Target: DUF4242 domain-containing protein from Gemmatimonas.

Target sequence: MPHYIIERNVGQLTPEQLQAAGRTSNQVLSDMPEVVWVKSYVSDAEGKIYCEYIAPNPEAVLEHARRSGIPAHRISEVSLEINPAMFV

Starting minibinder sequence: SNELYNRIISILEEIMKVFKFDETFDLLKEFVKELRKLEDPDYEEILENLKEILKEAETASEDDKIGLQNMGKLQAHKAVEIIERKMAQ

Structure prediction before any mutation:
Amino acid sequence: MPHYIIERNVGQLTPEQLQAAGRTSNQVLSDMPEVVWVKSYVSDAEGKIYCEYIAPNPEAVLEHARRSGIPAHRISEVSLEINPAMFV
Amino acid sequence: SNELYNRIISILEEIMKVFKFDETFDLLKEFVKELRKLEDPDYEEILENLKEILKEAETASEDDKIGLQNMGKLQAHKAVEIIERKMAQ
């Protein structure tokens, strides 16, 4: 099942706002069994969150964003994952 | 064997279709049982993580089960990704 990187232009969130967004995301995920949240990276300096999700297609990622109210400004399918051990 | 690999993949496919926490955790228990049969150290960390998730789920609140369910699905996906890589070799 494909992995997606989602860029979200959300501005700088307070810890309270980030908690509320994460709880909402998890509640939506309980109703979308085909979608799995892997991890996210928060860039306060850029006002962005980068999320990694597993989903059957980009439309499922968009539906999660629509239901959660958390924006998805760019969705990129991961074609290959690499790490340093692969280049020794 | 490929038959055991296909069985494990099939269990994950079912996990990704169910909505109820109890069904998800029961299927994850079956997933662990089948995955352990491979007797391959590449899955040892995944099996340990799934065991802890399933233990915590026994007494978790409904709110905590949401996160545990996602964590369990993620571990199962990691195992199947390893399986698929090995089947492609």
């Amino acid at each position: 099942m494909p992995h997606y990187i989602i860029e979200r232009n959300v501005g700088q969130l307070t810890p309270e706002q980030l908690q509320a967004a994460g709880r909402t995301s998890n509640q939506v995920l309980s109703d979308m069994p085909e979608v799995v949240w892997v991890k996210s990276y928060v860039s306060d300096a850029e006002g962005k969150i980068y999320c990694e999700y597993i989903a059957p297609n980009p439309e499922a990622v968009l539906e999660h964003a629509r239901r959660s109210g958390i924006p998805a400004h760019r969705i990129s399918e991961v074609s290959l994952e690499i790490n340093p051990a692969m280049f020794v | 064997s490929n038959e055991l690999y296909n069985r494990i993949i099939s269990i994950l496919e079912e996990i990704m279709k169910v909505f109820k926490f109890d069904e998800t955790f029961d299927l994850l228990k079956e997933f662990v049982k089948e995955l352990r049969k491979l007797e391959d150290p590449d899955y040892e960390e995944i099996l340990e993580n799934l065991k802890e998730i399933l233990k915590e789920a026994e007494t978790a609140s409904e709110d905590d089960k949401i996160g545990l369910q996602n964590m369990g699905k993620l571990q199962a996906h990691k195992a199947v990704e390893i399986i698929e890589r090995k089947m492609a070799q």

All structures and outcomes below are computed predictions rather than measurements, and real binding may differ.

## Mutant 1: N70F

N70F, in the binder's fourth helix, greatly reduces predicted binding. In the parent sequence, Asn70 hydrogen-bonds to the backbone of Trp37, in a target strand. The phenylalanine side chain cannot form this bond and needs more room, which may explain why the mutant has no reliable placement on the target.

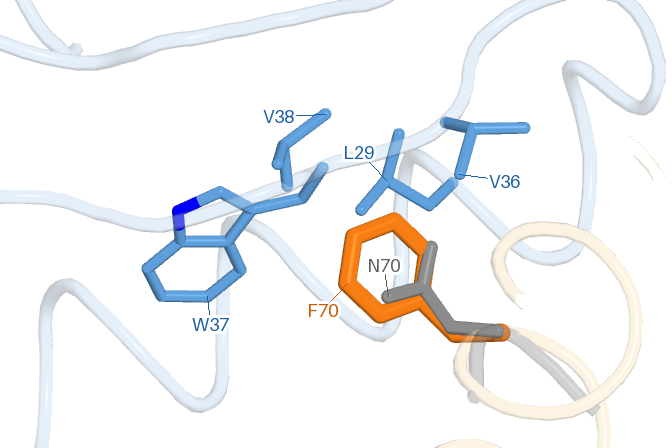
N70F overlaid on the parent pose, with the old side chain gray, the new one orange, and target Leu29, Val36, Trp37 and Val38 blue. These views use one predicted model apiece and draw its polar contacts as dashes; some don't hold up in repeat predictions, and the text doesn't count them.

## Mutant 2: H77K

H77K ranks worse than the parent sequence. His77, further along helix 4, rests against target Met1 and Ile54. A charged lysine may suit these nonpolar neighbours poorly, although the mutant complex is too uncertain to show this.

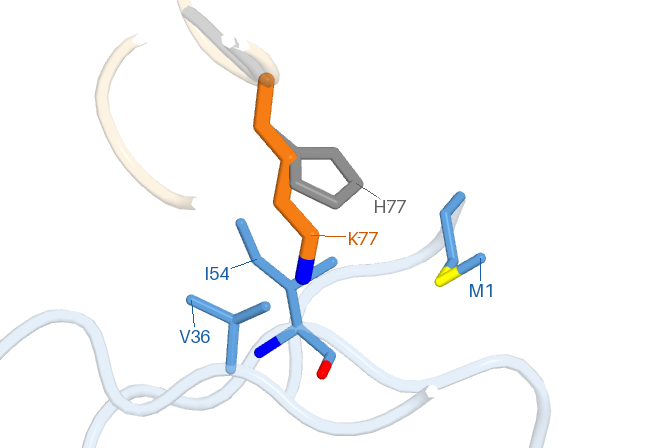
H77K overlaid on the parent pose, near target Met1, Val36 and Ile54.

## Mutant 3: N70H

N70H underperforms in silico. Histidine can form hydrogen bonds, yet no dependable binding mode emerges. Polarity alone seems insufficient: reaching the backbone of target Trp37 probably depends on the size and geometry of the asparagine amide.

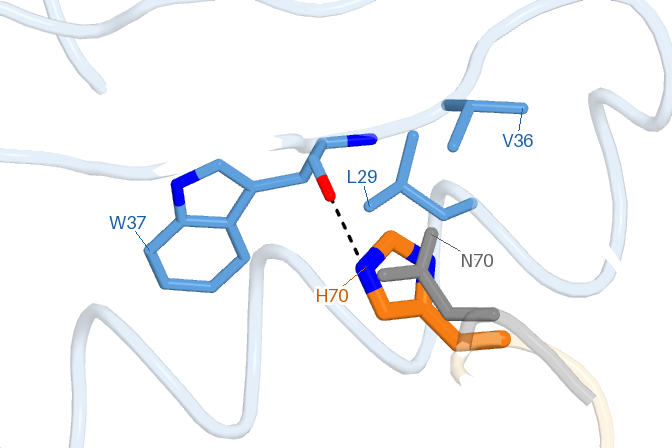
N70H beside target Leu29, Val36 and Trp37.

## Mutant 4: L74F

L74F is predicted to be deleterious. Binder Leu74, one helical turn from Asn70, makes a hydrophobic contact with target Val38. Phenylalanine is also hydrophobic, but the docking becomes uncertain, perhaps because its rigid ring fits poorly against the strand.

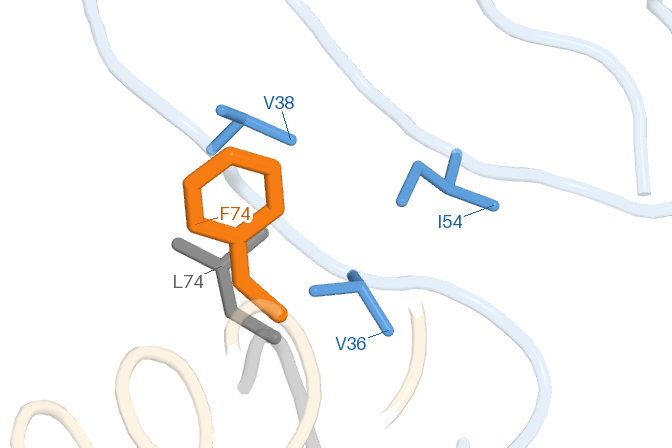
L74F with target Val36, Val38 and Ile54.

## Mutant 5: E81Y

Predicted binding is reduced by E81Y. Binder Glu81, late in helix 4, hydrogen-bonds to target His3, whereas the mutant cannot be positioned with confidence. A bulky, neutral phenol is plausibly a poor substitute for the carboxylate.

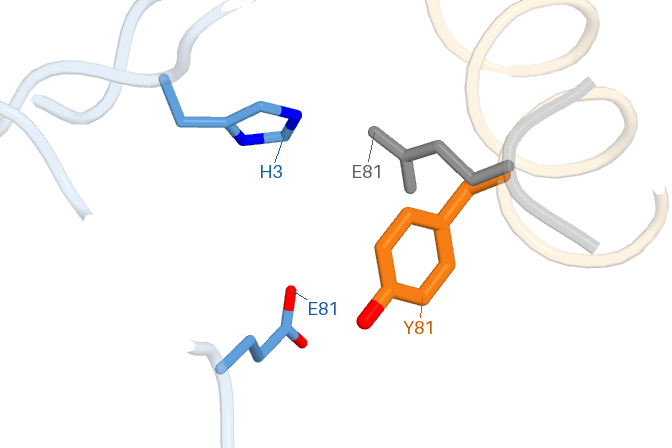
E81Y with His3 and the target's own Glu81.

## Mutant 6: N70W

N70W ranks far worse. The small amide that bonds to the backbone of target Trp37 gives way to the largest side chain, and the complex is again poorly defined. Three ring-bearing replacements now suggest that space here is tight.

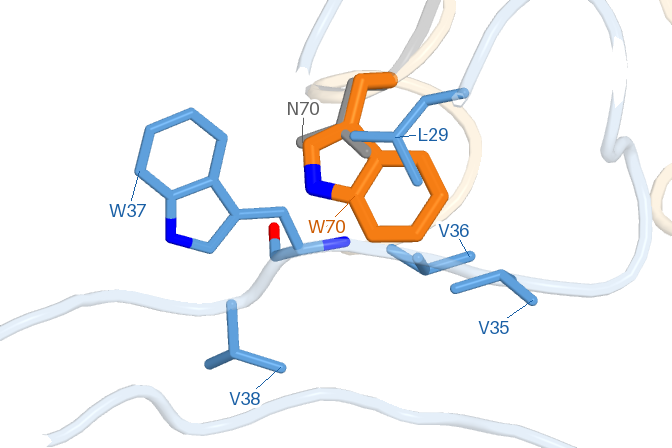
N70W overlaid on the parent pose, near target Leu29 and Val35 to Val38.

## Mutant 7: I66P

I66P greatly improves predicted binding and becomes the parent sequence. Ile66, near the start of helix 4, contacts only Asn26 of a target helix, while Pro66 meets Asn26, Gln27 and Ser30. Proline is often tolerated in a helix's first turn, and its compact ring may let the two helices sit closer.

Elsewhere, binder Asn70 and Leu74 gain packing against target Trp37 and Val36, respectively. Binder Met16 loses its contact with target Val36, and binder Lys73 its hydrogen bond to the backbone of target Pro33.

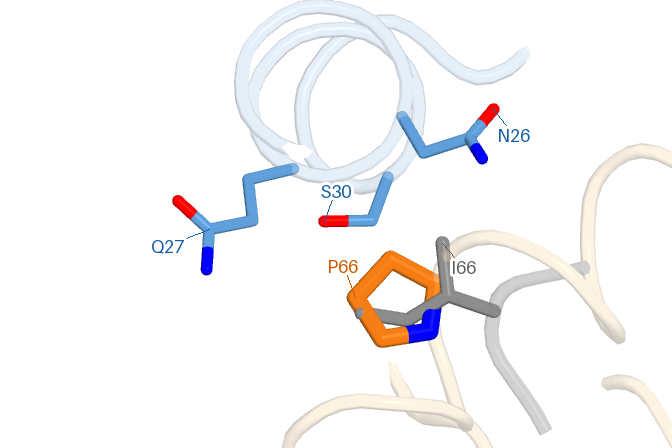
I66P facing target Asn26, Gln27 and Ser30.

## Mutant 8: F19L

F19L is predicted to be neutral and is not kept. Phe19, in a binder loop, lies against target Asp31 and Pro33. Leucine makes no consistent target contact, while binder Met16 regains target Val36. The aromatic ring therefore appears dispensable.

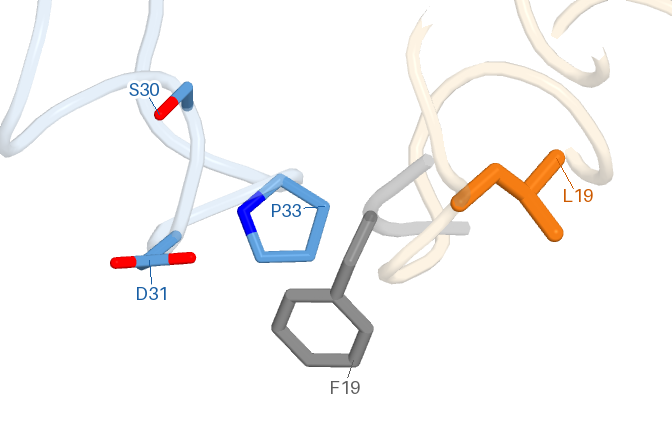
F19L near target Ser30, Asp31 and Pro33.

## Mutant 9: D63E

With D63E, predicted binding is unchanged, so Asp63 stays. This residue, early in helix 4, hydrogen-bonds to target Arg23 through its backbone. The longer glutamate keeps that bond and adds packing and a salt bridge with the same arginine. The cost of ordering and desolvating flexible charged groups may cancel the gain.

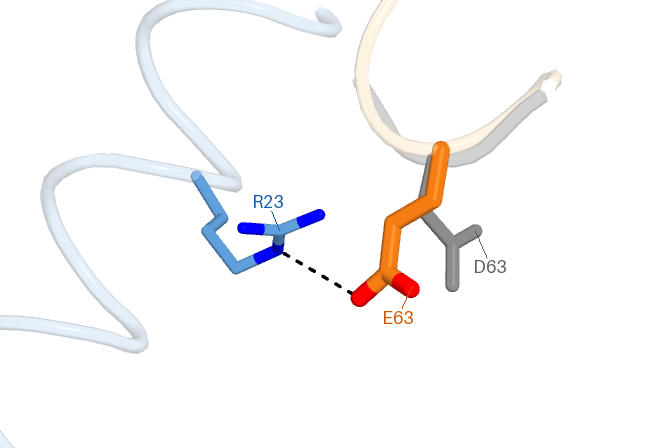
D63E beside target Arg23.

## Mutant 10: H77N

H77N ranks about level with the parent sequence and is not adopted. Asparagine preserves the contact with target Ile54, suggesting that a ring is unnecessary. Binder Met16 recovers target Val36 and binder Lys73 its bond to the target Pro33 backbone, without evident benefit.

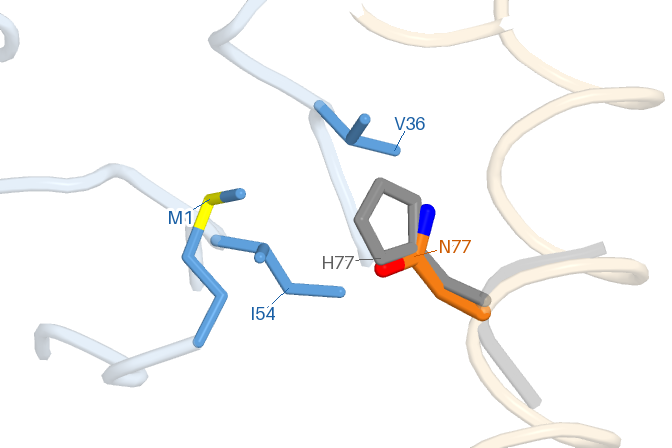
H77N with target Met1, Val36 and Ile54.

## Mutant 11: P66R

P66R underperforms the parent sequence in silico. Arginine touches the same target residues as proline, Asn26, Gln27 and Ser30, and binder Met16 and Lys73 regain their earlier contacts. The contacts thus do not explain the decline, though a long, flexible side chain may be harder to accommodate.

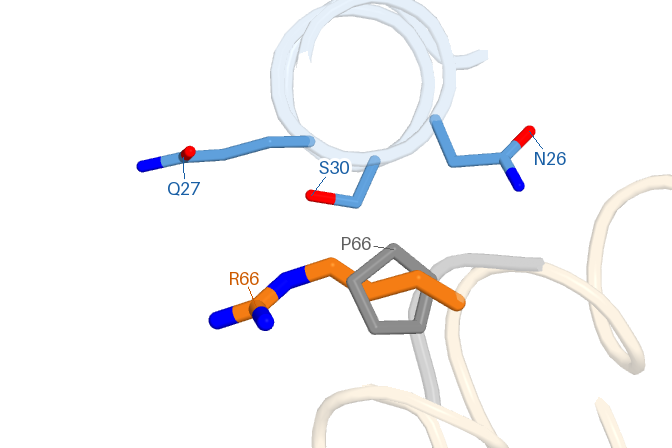
P66R facing target Asn26, Gln27 and Ser30.

## Mutant 12: D64N

D64N leaves predicted binding essentially unchanged, and Asp64 is retained. The salt bridge from this helix 4 residue to target Arg23 becomes a hydrogen bond. A neutral polar partner seems to serve about as well as a charged one.

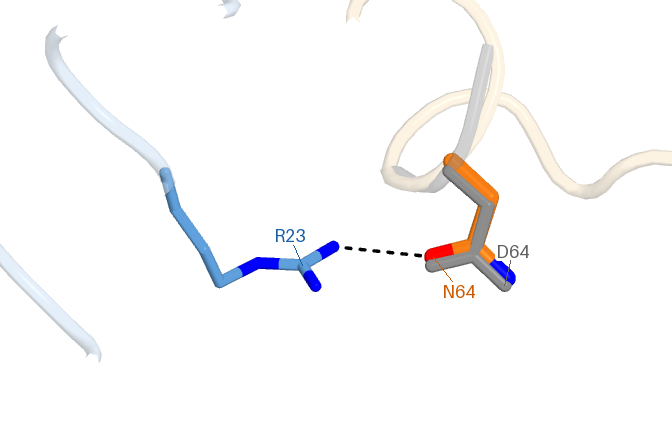
D64N beside target Arg23.

## Mutant 13: K73Y

K73Y is predicted to be strongly deleterious. Lys73, in the middle of helix 4, only grazes target Leu29, Pro33 and Val36 in the parent sequence, yet tyrosine leaves no trustworthy binding mode. Losing such light contacts hardly explains the effect, so the ring may simply lack room.

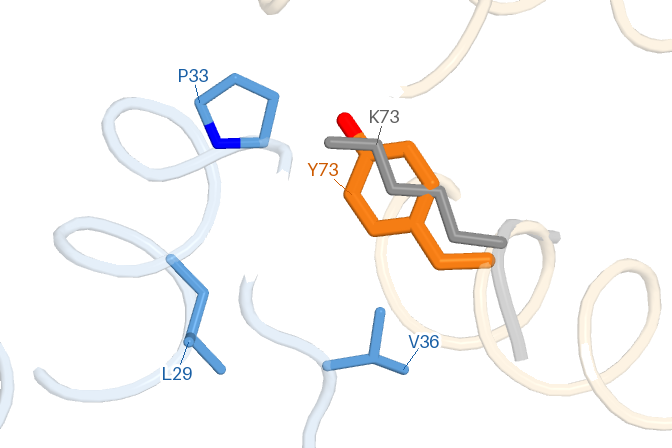
K73Y overlaid on the parent pose, near target Leu29, Pro33 and Val36.

## Mutant 14: L74P

Predicted binding is sharply reduced by L74P. Proline still touches target Val36 and Val38, but binder Asn70 loses both its hydrogen bond and its packing with target Trp37, bonding to target Asn26 instead. Binder Pro66 also loses target Ser30, although binder Met16 regains target Val36. In mid-helix, proline lacks a needed backbone hydrogen bond donor and probably distorts the binding face.

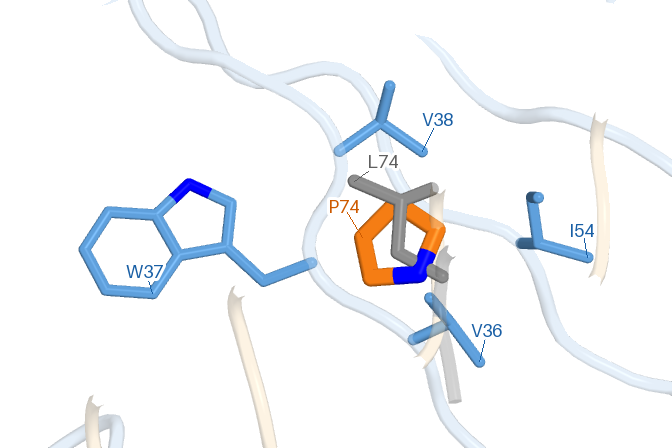
L74P with target Val36, Trp37, Val38 and Ile54.

## Mutant 15: P66A

P66A ranks about the same as the parent sequence, which keeps Pro66. Alanine holds target Asn26 and Gln27 but gives up Ser30, now met by binder Phe21. The backbone of binder Asp63 also gains a hydrogen bond to target Gln27. Since alanine matches proline, compactness probably matters more here than proline's rigidity.

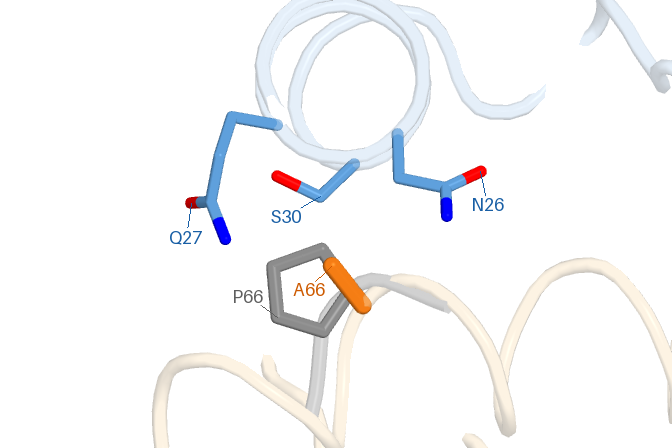
P66A facing target Asn26, Gln27 and Ser30.

## Mutant 16: H77L

H77L is neutral in silico and is not carried forward. Leucine keeps the contact with target Ile54 and also reaches Val36, while binder Met16 and Lys73 recover their earlier contacts. Histidine, asparagine and leucine perform alike, which points to lysine's charge or length as the likely problem in H77K.

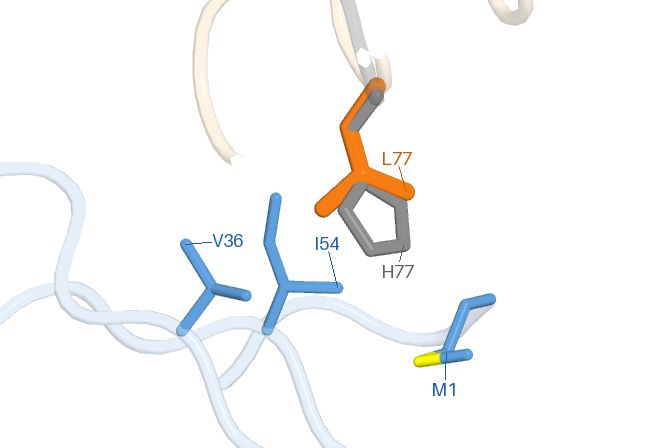
H77L with target Met1, Val36 and Ile54.

## Mutant 17: N70F

N70F, now made alongside Pro66, again ranks far worse. Binder Asn70 both hydrogen-bonds to and nestles against target Trp37, and with phenylalanine the binder has no well-defined position. The gain at binder position 66 evidently cannot compensate.

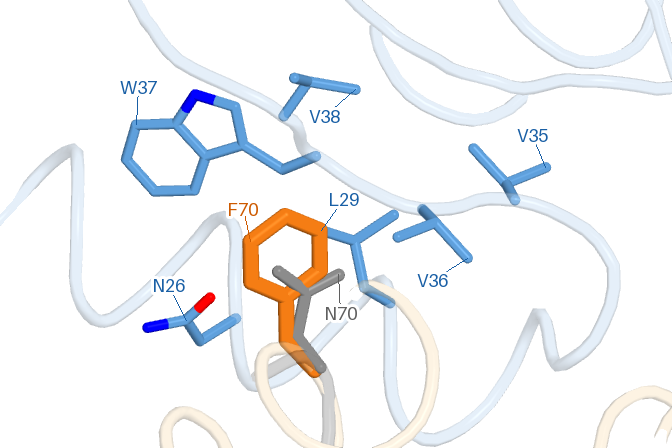
N70F overlaid on the parent pose, near target Asn26, Leu29 and Val35 to Val38.

## Mutant 18: F19K

F19K outperforms the parent sequence in silico and replaces it. Lysine keeps the loop's packing against target Asp31 and Pro33 and adds a salt bridge to Asp31. Binder Met16 regains target Val36, and binder Lys73 both touches target Pro33 and bonds to its backbone. Because leucine at position 19 is neutral, charge pairing is the likely source of the gain.

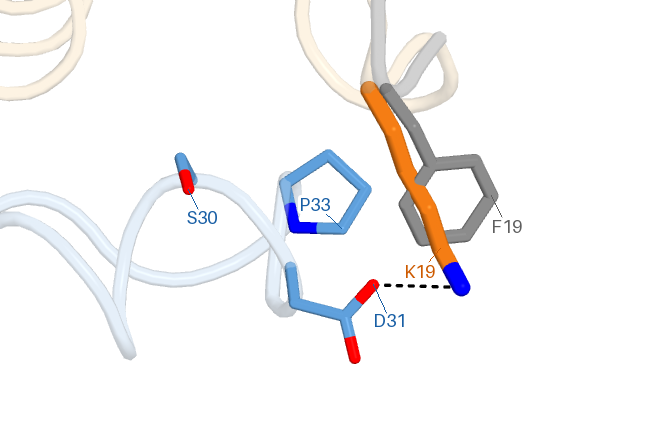
F19K near target Ser30, Asp31 and Pro33.

## Mutant 19: P66Q

P66Q reduces predicted binding relative to the new parent sequence. Glutamine retains the contacts with target Asn26, Gln27 and Ser30. Binder Phe21 and His77 pick up target Ser30 and Met1, respectively, but binder Asp63 loses its backbone bond to target Arg23, and binder Lys73 its packing against target Pro33. As with P66R, a longer side chain may disturb how the helix sits.

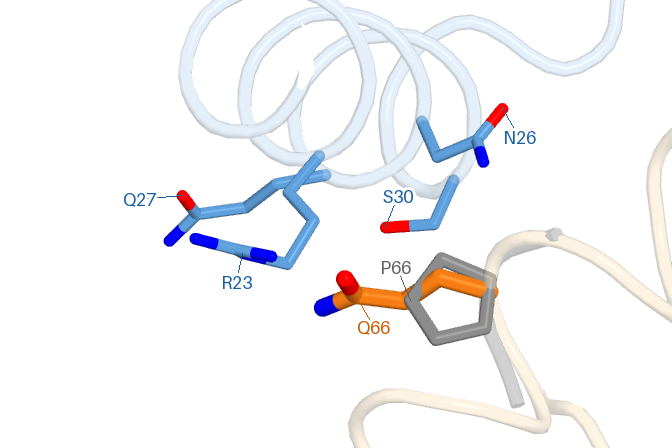
P66Q with target Arg23, Asn26, Gln27 and Ser30.

## What the predictions favor

The best design carries I66P/F19K and ranks far better than the start, with a confidently predicted interface.

Final sequence: SNELYNRIISILEEIMKVKKFDETFDLLKEFVKELRKLEDPDYEEILENLKEILKEAETASEDDKPGLQNMGKLQAHKAVEIIERKMAQ

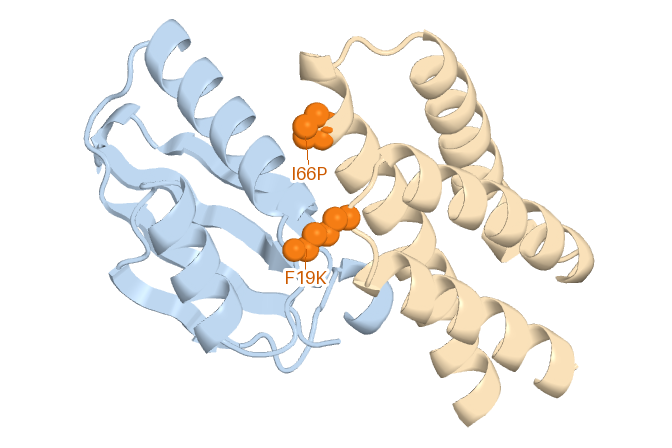
The final complex, with the target pale blue, the binder pale orange and the I66P/F19K side chains as orange spheres.

The predictions favor a binder that lays helix 4 across the target's helix at Arg23 to Ser30 and its strand at Val36 to Val38. At the centre, binder Asn70 supplies a small amide for the backbone of target Trp37, Leu74 provides an aliphatic surface for the flanking valines, and Lys73 reaches target Pro33. Binder position 66 does best with a compact proline or alanine, and loop position 19 with a lysine that pairs with target Asp31.

Around this centre, binder Glu81 is preferred to tyrosine opposite target His3. Binder position 77 accepts histidine, asparagine or leucine, and positions 63 and 64 tolerate conservative polar changes beside target Arg23. Binder Met16 also contacts the target, but its preferences are untested.

In the binder, the predictions disfavor aromatic rings at 70, 73 and 74, proline at 74, lysine at 77, and long or branched side chains at 66. Extra contacts alone do not ensure a better-ranked design.